# Editing a minibinder against a four-helix bundle copper-binding protein

The target, a four-helix bundle copper-binding protein from Pseudomonadota: MLSHQPHMQDRVLTQCILDCLDCRQTCLETVLYCLNTGGKHAESAQLRLLYDCIDICQTSADFMLFGSEMHAQICTSSAAICERCAQGCDEFADDPRMQACAEMCRRCAASCRHMGMKQAA

The starting design, a 93-residue minibinder: GKSLKERAKEALKGKDPKYKKAANLIIDVIESNLSEEAIEKAYEYVKENLSLKEFYYIINLLLELLVEDGDEDAGEIAFEFMITFEERRRRER

A model of the two together, with the target as the first chain:
């Protein structure tokens, strides 16, 4: 009786929005952590990666929440920017906070990369 | 053309061999359209051998390859497996 293939697609959109918002929050908290830690954590290159990720994640979430037909194009950019941020966080291999940020950024990248595919055809 | 497994092998050249094996098992999930047998094999291997960060790295690599192919159906299945993996992992904590 219950056949729910369409239900999976609704879950995907909702999950991508949540992943973007979670990633944005994680990156904001990581900026504060990096500033408090200082040194290499607080170098402009590292902070810029986090700020780029914050900005694009908010934009992606907004496009999806508003139902913009252009959300897939934005999500494609989000995937690349989040992956770049994750790579920056990876440089801090012995720092669990930076590794957790990289993990969240990559999860968000996967959600956004998948969402971006829906408009590639 | 090259199969998804061959392309993943090339992208993972020089990396820890566990990544190629994980990728192959996840590709089996994709190609079988989420068969329970493939999911079990992939889940058990990834749970035992990869961190969550490494798992997401492999998922992103596969999605990137599927984007290059324009294969939306396979991309959706790969993402569905990621969600399935996370749900099972949470339940088994």

The binder's fourth and fifth helices lie against a helical face of the target, mostly between Glu103 and Lys118. The target's small Ala109 and Ala110 sit in the middle, with Arg106, Arg107, Arg113, His114 and Met117 around them. All structures here are computed models, and every binding outcome is a prediction drawn from them.

Each round edits the template, meaning the best design so far, and is compared with it.

## Round 1: Lys53 and Gly75

The binder gets histidine in place of Lys53 and lysine in place of Gly75. Lys53, on helix 4, forms a salt bridge with the target's Asp90, hydrogen-bonds to Gln99 and rests against Glu103, close to the like charge of Arg106. Gly75, on helix 5, only grazes the target's His114 and Met117.

The pair is predicted to impair binding severely, and is dropped. No reliable complex emerges. A long, charged side chain may not fit where glycine sat, but either edit could be responsible.

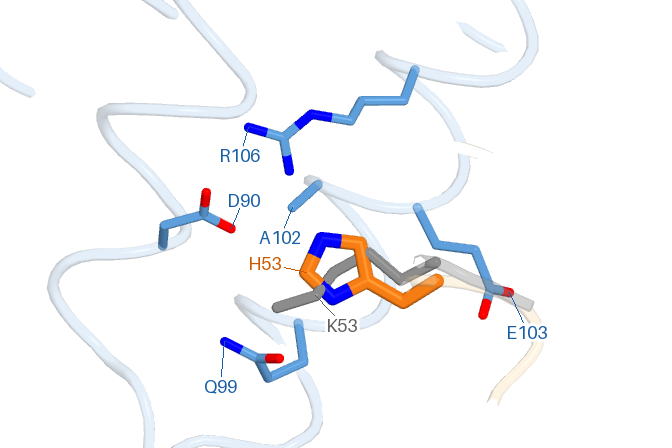
Histidine (orange) in place of the binder's Lys53 (gray), with the target's Asp90, Gln99, Glu103 and Arg106 in blue. Dashes in these pictures mark polar contacts in a single prediction; some don't hold up in repeat predictions, and the text doesn't count them.

## Round 2: Tyr56 and Asp71

Leucine goes in place of Tyr56, and asparagine in place of Asp71. Tyr56, on helix 4, lies across the target's Glu103, Arg106 and Arg107 and hydrogen-bonds to the last. Asp71, in a loop, just brushes the target's Met117.

The modelled interface deteriorates sharply, so neither edit is kept. The binder's placement becomes uncertain. Losing a broad ring beside two arginines is a plausible cause, though the loop edit cannot be excluded.

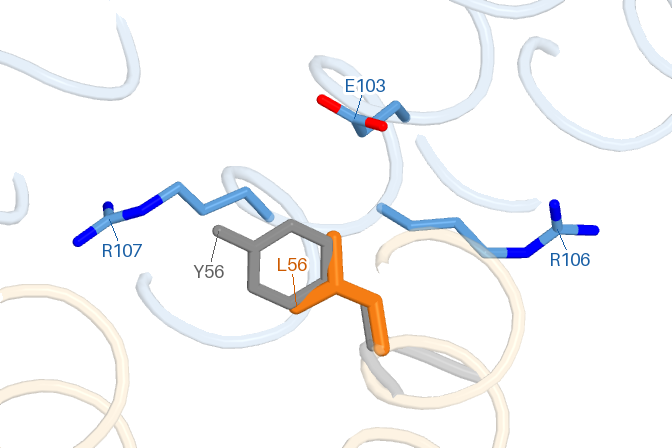
Leucine in place of the binder's Tyr56, near the target's Glu103, Arg106 and Arg107.

## Round 3: Leu52

This round puts phenylalanine in place of Leu52, a helix 4 residue touching the target's Glu103.

Predicted binding is essentially unchanged, and leucine stays. The ring meets the same glutamate and finds no further partner for its extra bulk. Elsewhere, the binder's Glu72 gains a salt bridge with the target's Lys118, to no evident benefit.

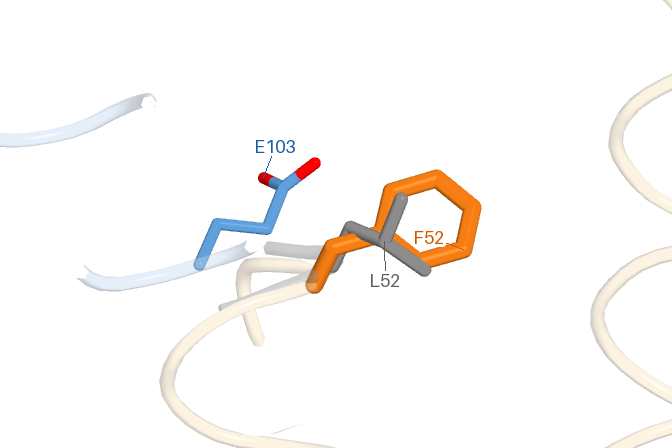
Phenylalanine in place of the binder's Leu52, beside the target's Glu103.

## Round 4: Glu76

The edit is alanine in place of Glu76, which leans on the target's His114 from helix 5.

The modelled interface holds steady, and the template stands. Alanine hardly reaches the histidine, which suggests that the glutamate's contact contributes little.

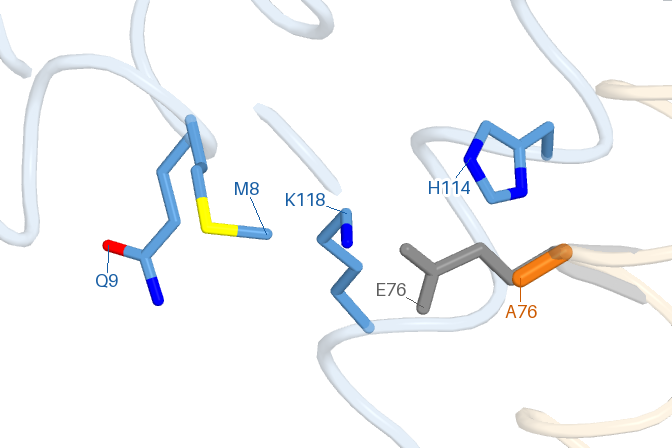
Alanine in place of the binder's Glu76, near the target's His114 and Lys118.

## Round 5: Glu76

Next comes serine in place of Glu76, the same neighbour of the target's His114.

Predicted binding stays about level, so serine is not adopted. It hydrogen-bonds to His114, but that bond alone apparently gains little, perhaps because water could satisfy both partners just as well.

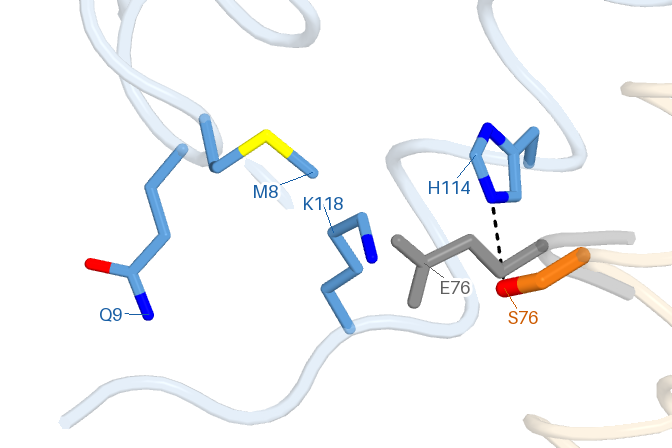
Serine in place of the binder's Glu76, near the target's His114 and Lys118.

## Round 6: Glu86

The binder takes methionine in place of Glu86, a helix 5 residue that lies against the target's Arg107 and forms a salt bridge with it.

This is predicted to impair binding greatly, and glutamate remains. The model yields no dependable arrangement of the two proteins. Methionine offers length but no charge, so the likely loss is the pairing with the arginine.

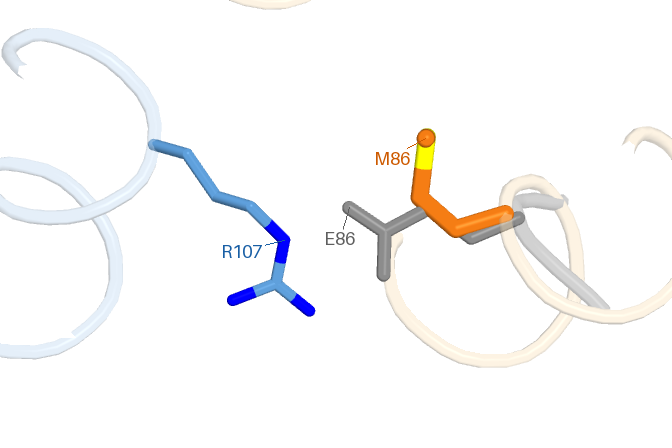
Methionine in place of the binder's Glu86, beside the target's Arg107.

## Round 7: Glu76

Here aspartate goes in place of Glu76, shortening the side chain that rests on the target's His114 by one carbon.

The modelled interface improves, and this design becomes the template. Asp76 hydrogen-bonds to His114 and forms a salt bridge with the target's Lys118, which the binder's Glu72 now pairs with too. A short acid seems to combine what the others offer separately: serine has the hydrogen bond without the charge, and glutamate has the charge without either bond.

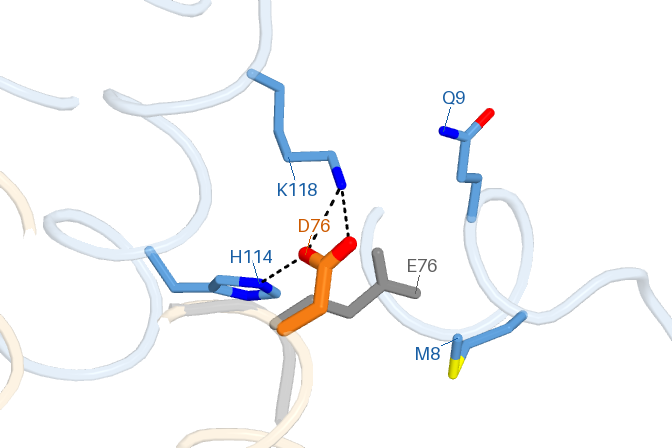
Aspartate in place of the binder's Glu76, near the target's His114 and Lys118.

## Round 8: Ser51

The edit is threonine in place of Ser51, a loop residue with no consistent contact with the target.

Predicted binding is much the same, and serine is retained. Threonine also stays clear of the target, leaving its added methyl group nothing there to meet.

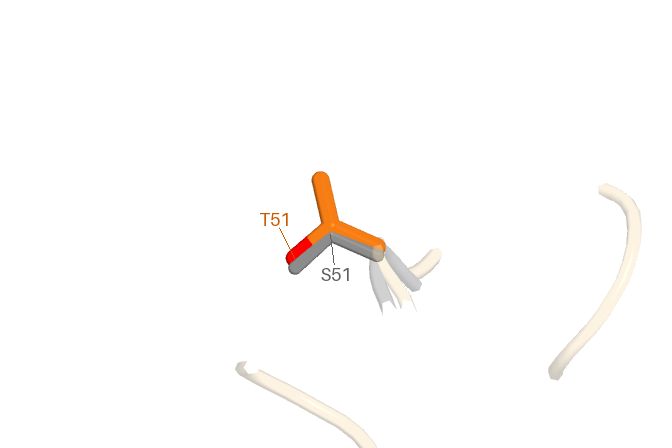
Threonine in place of the binder's Ser51, with no target residue close enough to be drawn.

## Round 9: Lys53

This round tries serine in place of Lys53, which bonds to the target's Asp90 and Gln99, touches Glu103 and sits near Arg106.

The edit is predicted to improve binding and is carried forward. Ser53 gives up the bonds to Asp90 and Gln99, keeps the contact with Glu103 and hydrogen-bonds to Arg106. Replacing repulsion with a hydrogen bond probably outweighs the lost salt bridge. Histidine also removes most of the charge in round 1, but it is bulkier and comes with a second edit.

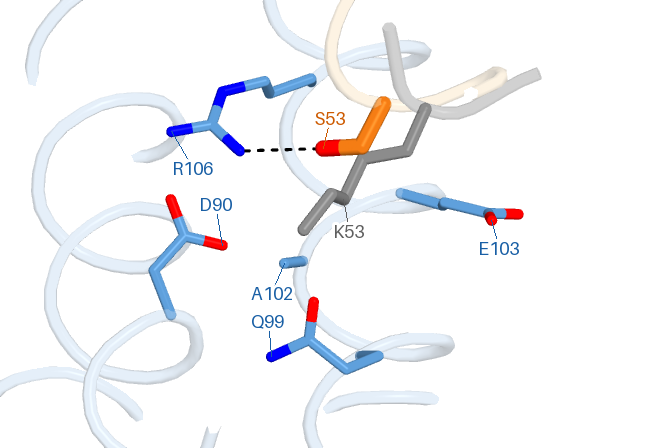
Serine in place of the binder's Lys53, among the target's Asp90, Gln99, Glu103 and Arg106.

## Round 10: Phe79

The binder gets isoleucine in place of Phe79, whose ring, on helix 5, meets the target's Ser111 and His114 in the current template.

The modelled interface deteriorates, and the edit is set aside. Ile79 touches the target's Val12 and His114 but not Ser111. The binder's Glu72 also loses its salt bridge with the target's Lys118 and picks up Met117. A branched side chain may cover this patch less well than a flat ring.

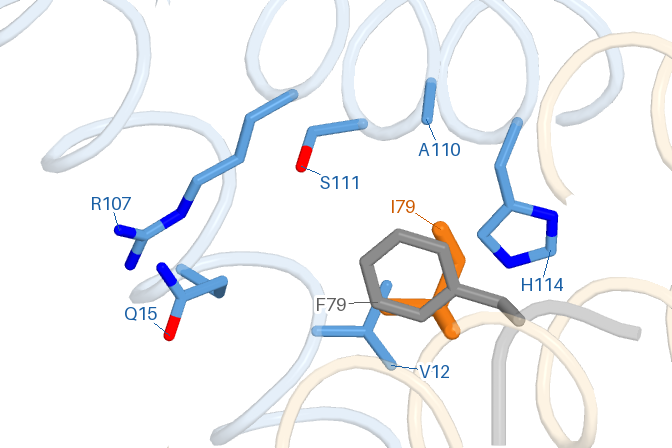
Isoleucine in place of the binder's Phe79, near the target's Val12, Ser111 and His114.

## Round 11: Phe79

Now tyrosine goes in place of Phe79, adding a hydroxyl to the ring beside the target's Ser111 and His114.

Binding is predicted to improve, and Tyr79 joins the template. It touches the target's Val12 and His114, just as isoleucine does, so the partners alone do not explain the difference. Keeping an aromatic ring while extending its reach may be what helps.

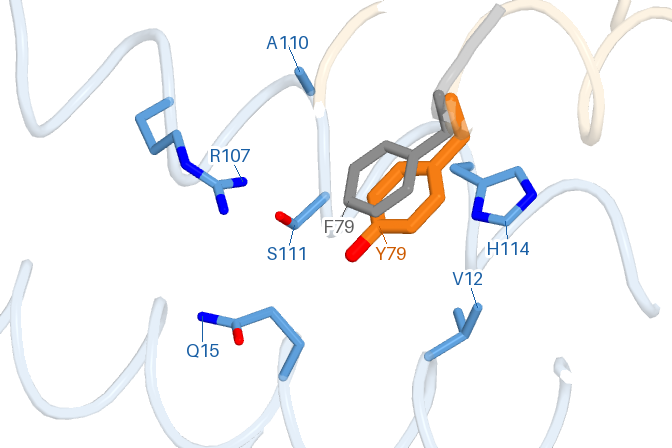
Tyrosine in place of the binder's Phe79, near the target's Val12, Ser111 and His114.

## Round 12: Val67

The edit is methionine in place of Val67, a helix 4 residue in contact with the target's Met117.

The modelled interface neither improves nor deteriorates appreciably, so valine stays. The longer side chain reaches the target's Arg113 as well as Met117, but holding a flexible chain still may cost as much as that contact gains.

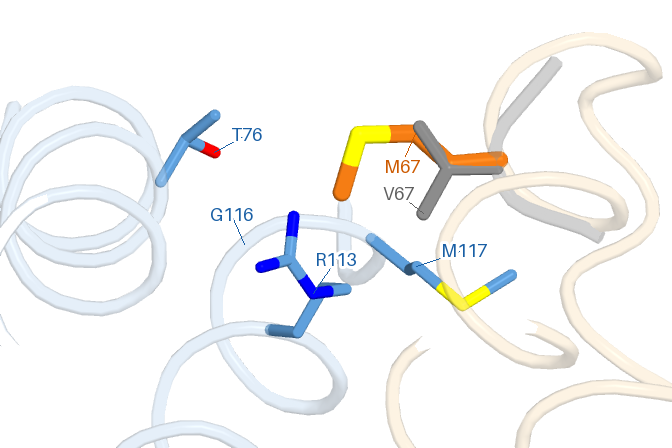
Methionine in place of the binder's Val67, near the target's Arg113 and Met117.

## Round 13: Asn60 and Arg89

Tyrosine goes in place of Asn60, and leucine in place of Arg89. Asn60, on helix 4, touches the target's Ala109 and Ala110 and hydrogen-bonds to the backbone of Arg106 and Ala110. Arg89, on helix 5, has no lasting contact with the target.

Together they are predicted to improve binding, and both enter the template. Tyr60 trades the backbone bonds for a broad contact with the target's Ala79, Glu83, Ala109, Ala110 and Arg113, while Leu89 stays out of contact. The binder's Tyr57, Ile59 and Leu63 gain contacts with the target's Glu83, Ala110 and His114 respectively, and the binder's Met82 loses Ala110. Small alanines plausibly leave room for a ring, though neither edit is tested alone and the credit cannot be divided.

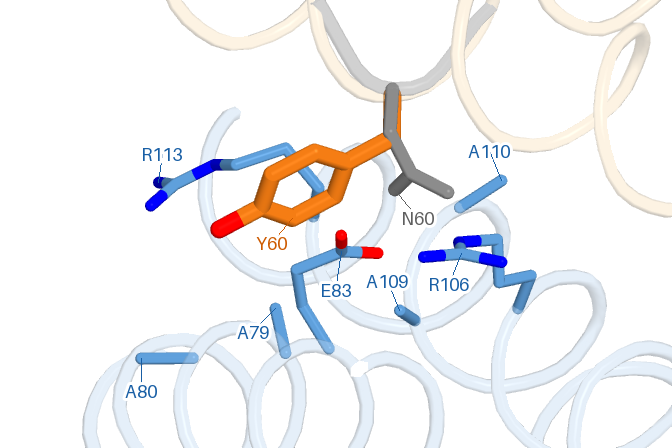
Tyrosine in place of the binder's Asn60, among the target's Ala79, Glu83, Ala109, Ala110 and Arg113.

## Round 14: Glu72

This round puts aspartate in place of Glu72, which reaches from helix 5 to lie against the target's Lys118 in a salt bridge.

Predicted binding hardly moves, and glutamate is kept. Asp72 loses the lysine and only skims the target's Met117, while the binder's Val67 gains a contact with the target's Arg113. The bridge seems dispensable, possibly because the binder's Asp76 already pairs with that lysine.

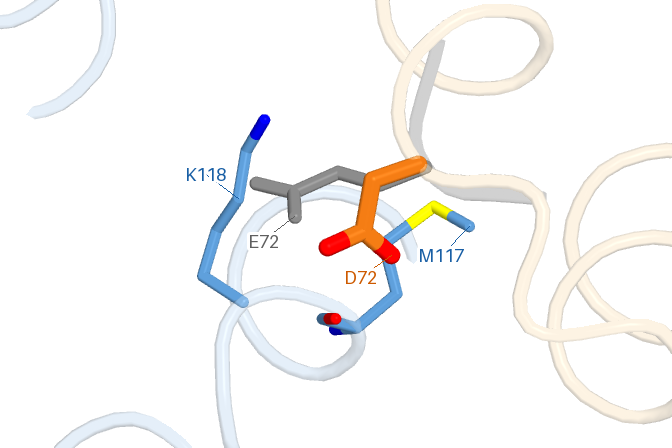
Aspartate in place of the binder's Glu72, near the target's Met117 and Lys118.

## Round 15: Asp76

The binder takes tyrosine in place of Asp76, which hydrogen-bonds to the target's His114 and pairs with Lys118.

The modelled interface deteriorates badly, and aspartate stays. No trustworthy binding geometry is found. Since uncharged alanine and serine are tolerated in earlier rounds, the ring's bulk probably adds to the cost of losing the acid.

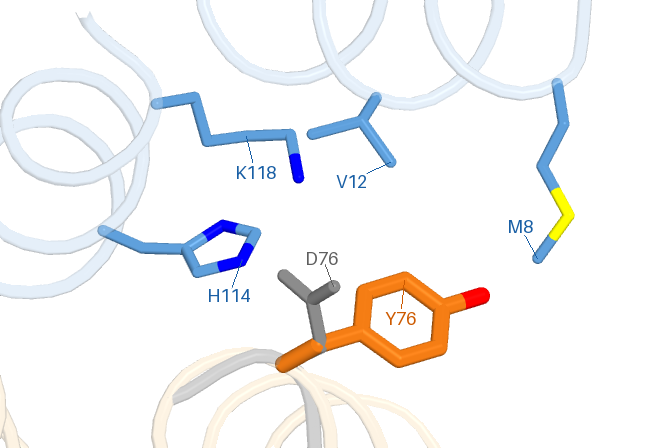
Tyrosine in place of the binder's Asp76, near the target's His114 and Lys118.

## Round 16: Tyr79

The edit is leucine in place of Tyr79, which sits against the target's Val12 and His114.

A large impairment of binding is predicted, so tyrosine remains. The complex cannot be modelled with confidence. Both leucine and isoleucine fall short of the rings they replace, suggesting that this patch needs aromatic shape as well as hydrophobicity.

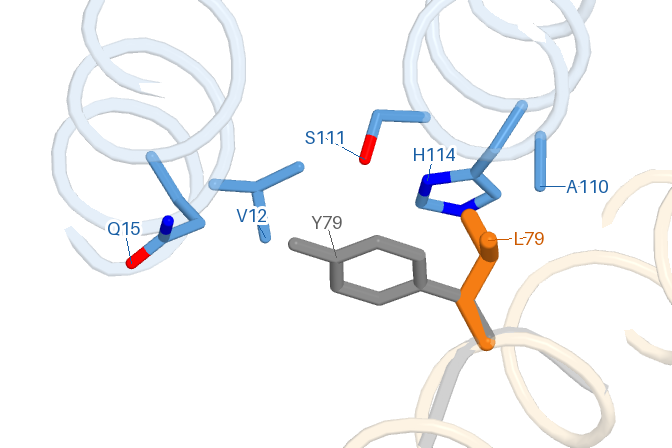
Leucine in place of the binder's Tyr79, near the target's Val12, Ser111 and His114.

## Round 17: Tyr60

Arginine goes in place of Tyr60, which spans the target's Ala79, Glu83, Ala109, Ala110 and Arg113.

The edit is predicted to impair binding heavily and is discarded. Arg60 forms a salt bridge with Glu83 and keeps the other partners except Ala79. The binder's Tyr57 loses the target's Glu83 and its Leu63 loses Ala110, while its Val67 gains Arg113. One salt bridge probably cannot repay placing a positive charge over alanines and beside another arginine.

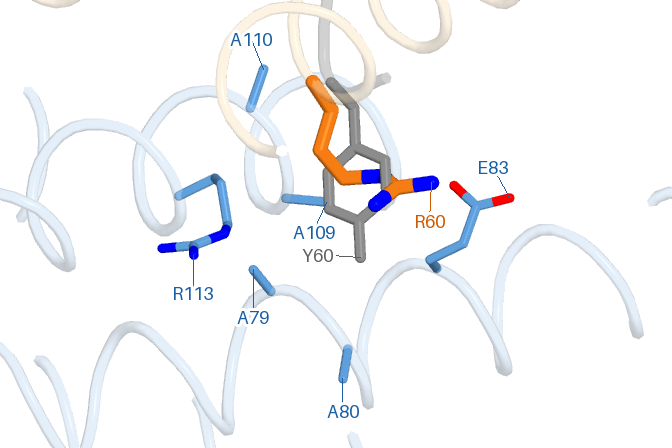
Arginine in place of the binder's Tyr60, among the target's Ala79, Glu83, Ala109, Ala110 and Arg113.

## The resulting design

The best design overall is the template from round 13: GKSLKERAKEALKGKDPKYKKAANLIIDVIESNLSEEAIEKAYEYVKENLSLSEFYYIIYLLLELLVEDGDEDAGDIAYEFMITFEERLRRER

It carries serine in place of Lys53, tyrosine in place of Asn60, aspartate in place of Glu76, tyrosine in place of Phe79 and leucine in place of Arg89. Its interface is modelled with confidence, and it is predicted to bind far better than the starting design.

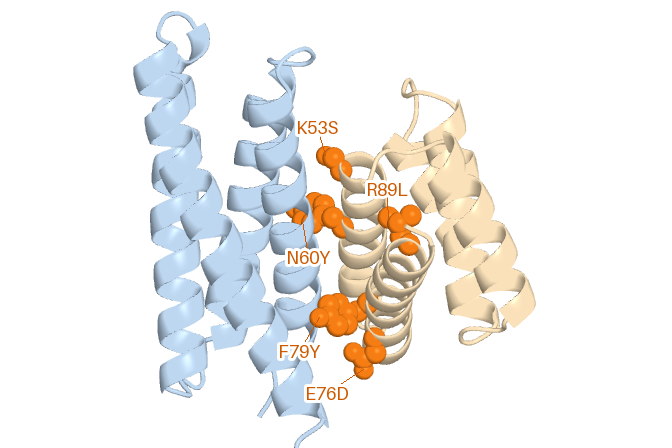
The final complex, with the target pale blue, the binder pale orange and the side chains that differ from the start as orange spheres.

## What this target wants from a binder

The predictions favor aromatic rings at the centre: tyrosine at binder position 60, over the target's Ala109 and Ala110, and at position 79, against the target's Val12 and His114. The binder's Tyr56, beside the target's Arg106 and Arg107, also looks worth keeping, though it is only tested in a double edit.

Around these, they favor partners for the target's positive charges: a small hydrogen-bonding residue at binder position 53 for Arg106, glutamate at 86 for Arg107, and aspartate at 76 for His114 and Lys118. Binder positions 51, 52, 67 and 72 tolerate the similar side chains tried, without gain.

The changes to avoid, by these predictions, are positive charge at binder positions 53 and 60, branched aliphatic side chains at 79, a bulky ring at 76 and loss of the acid at 86.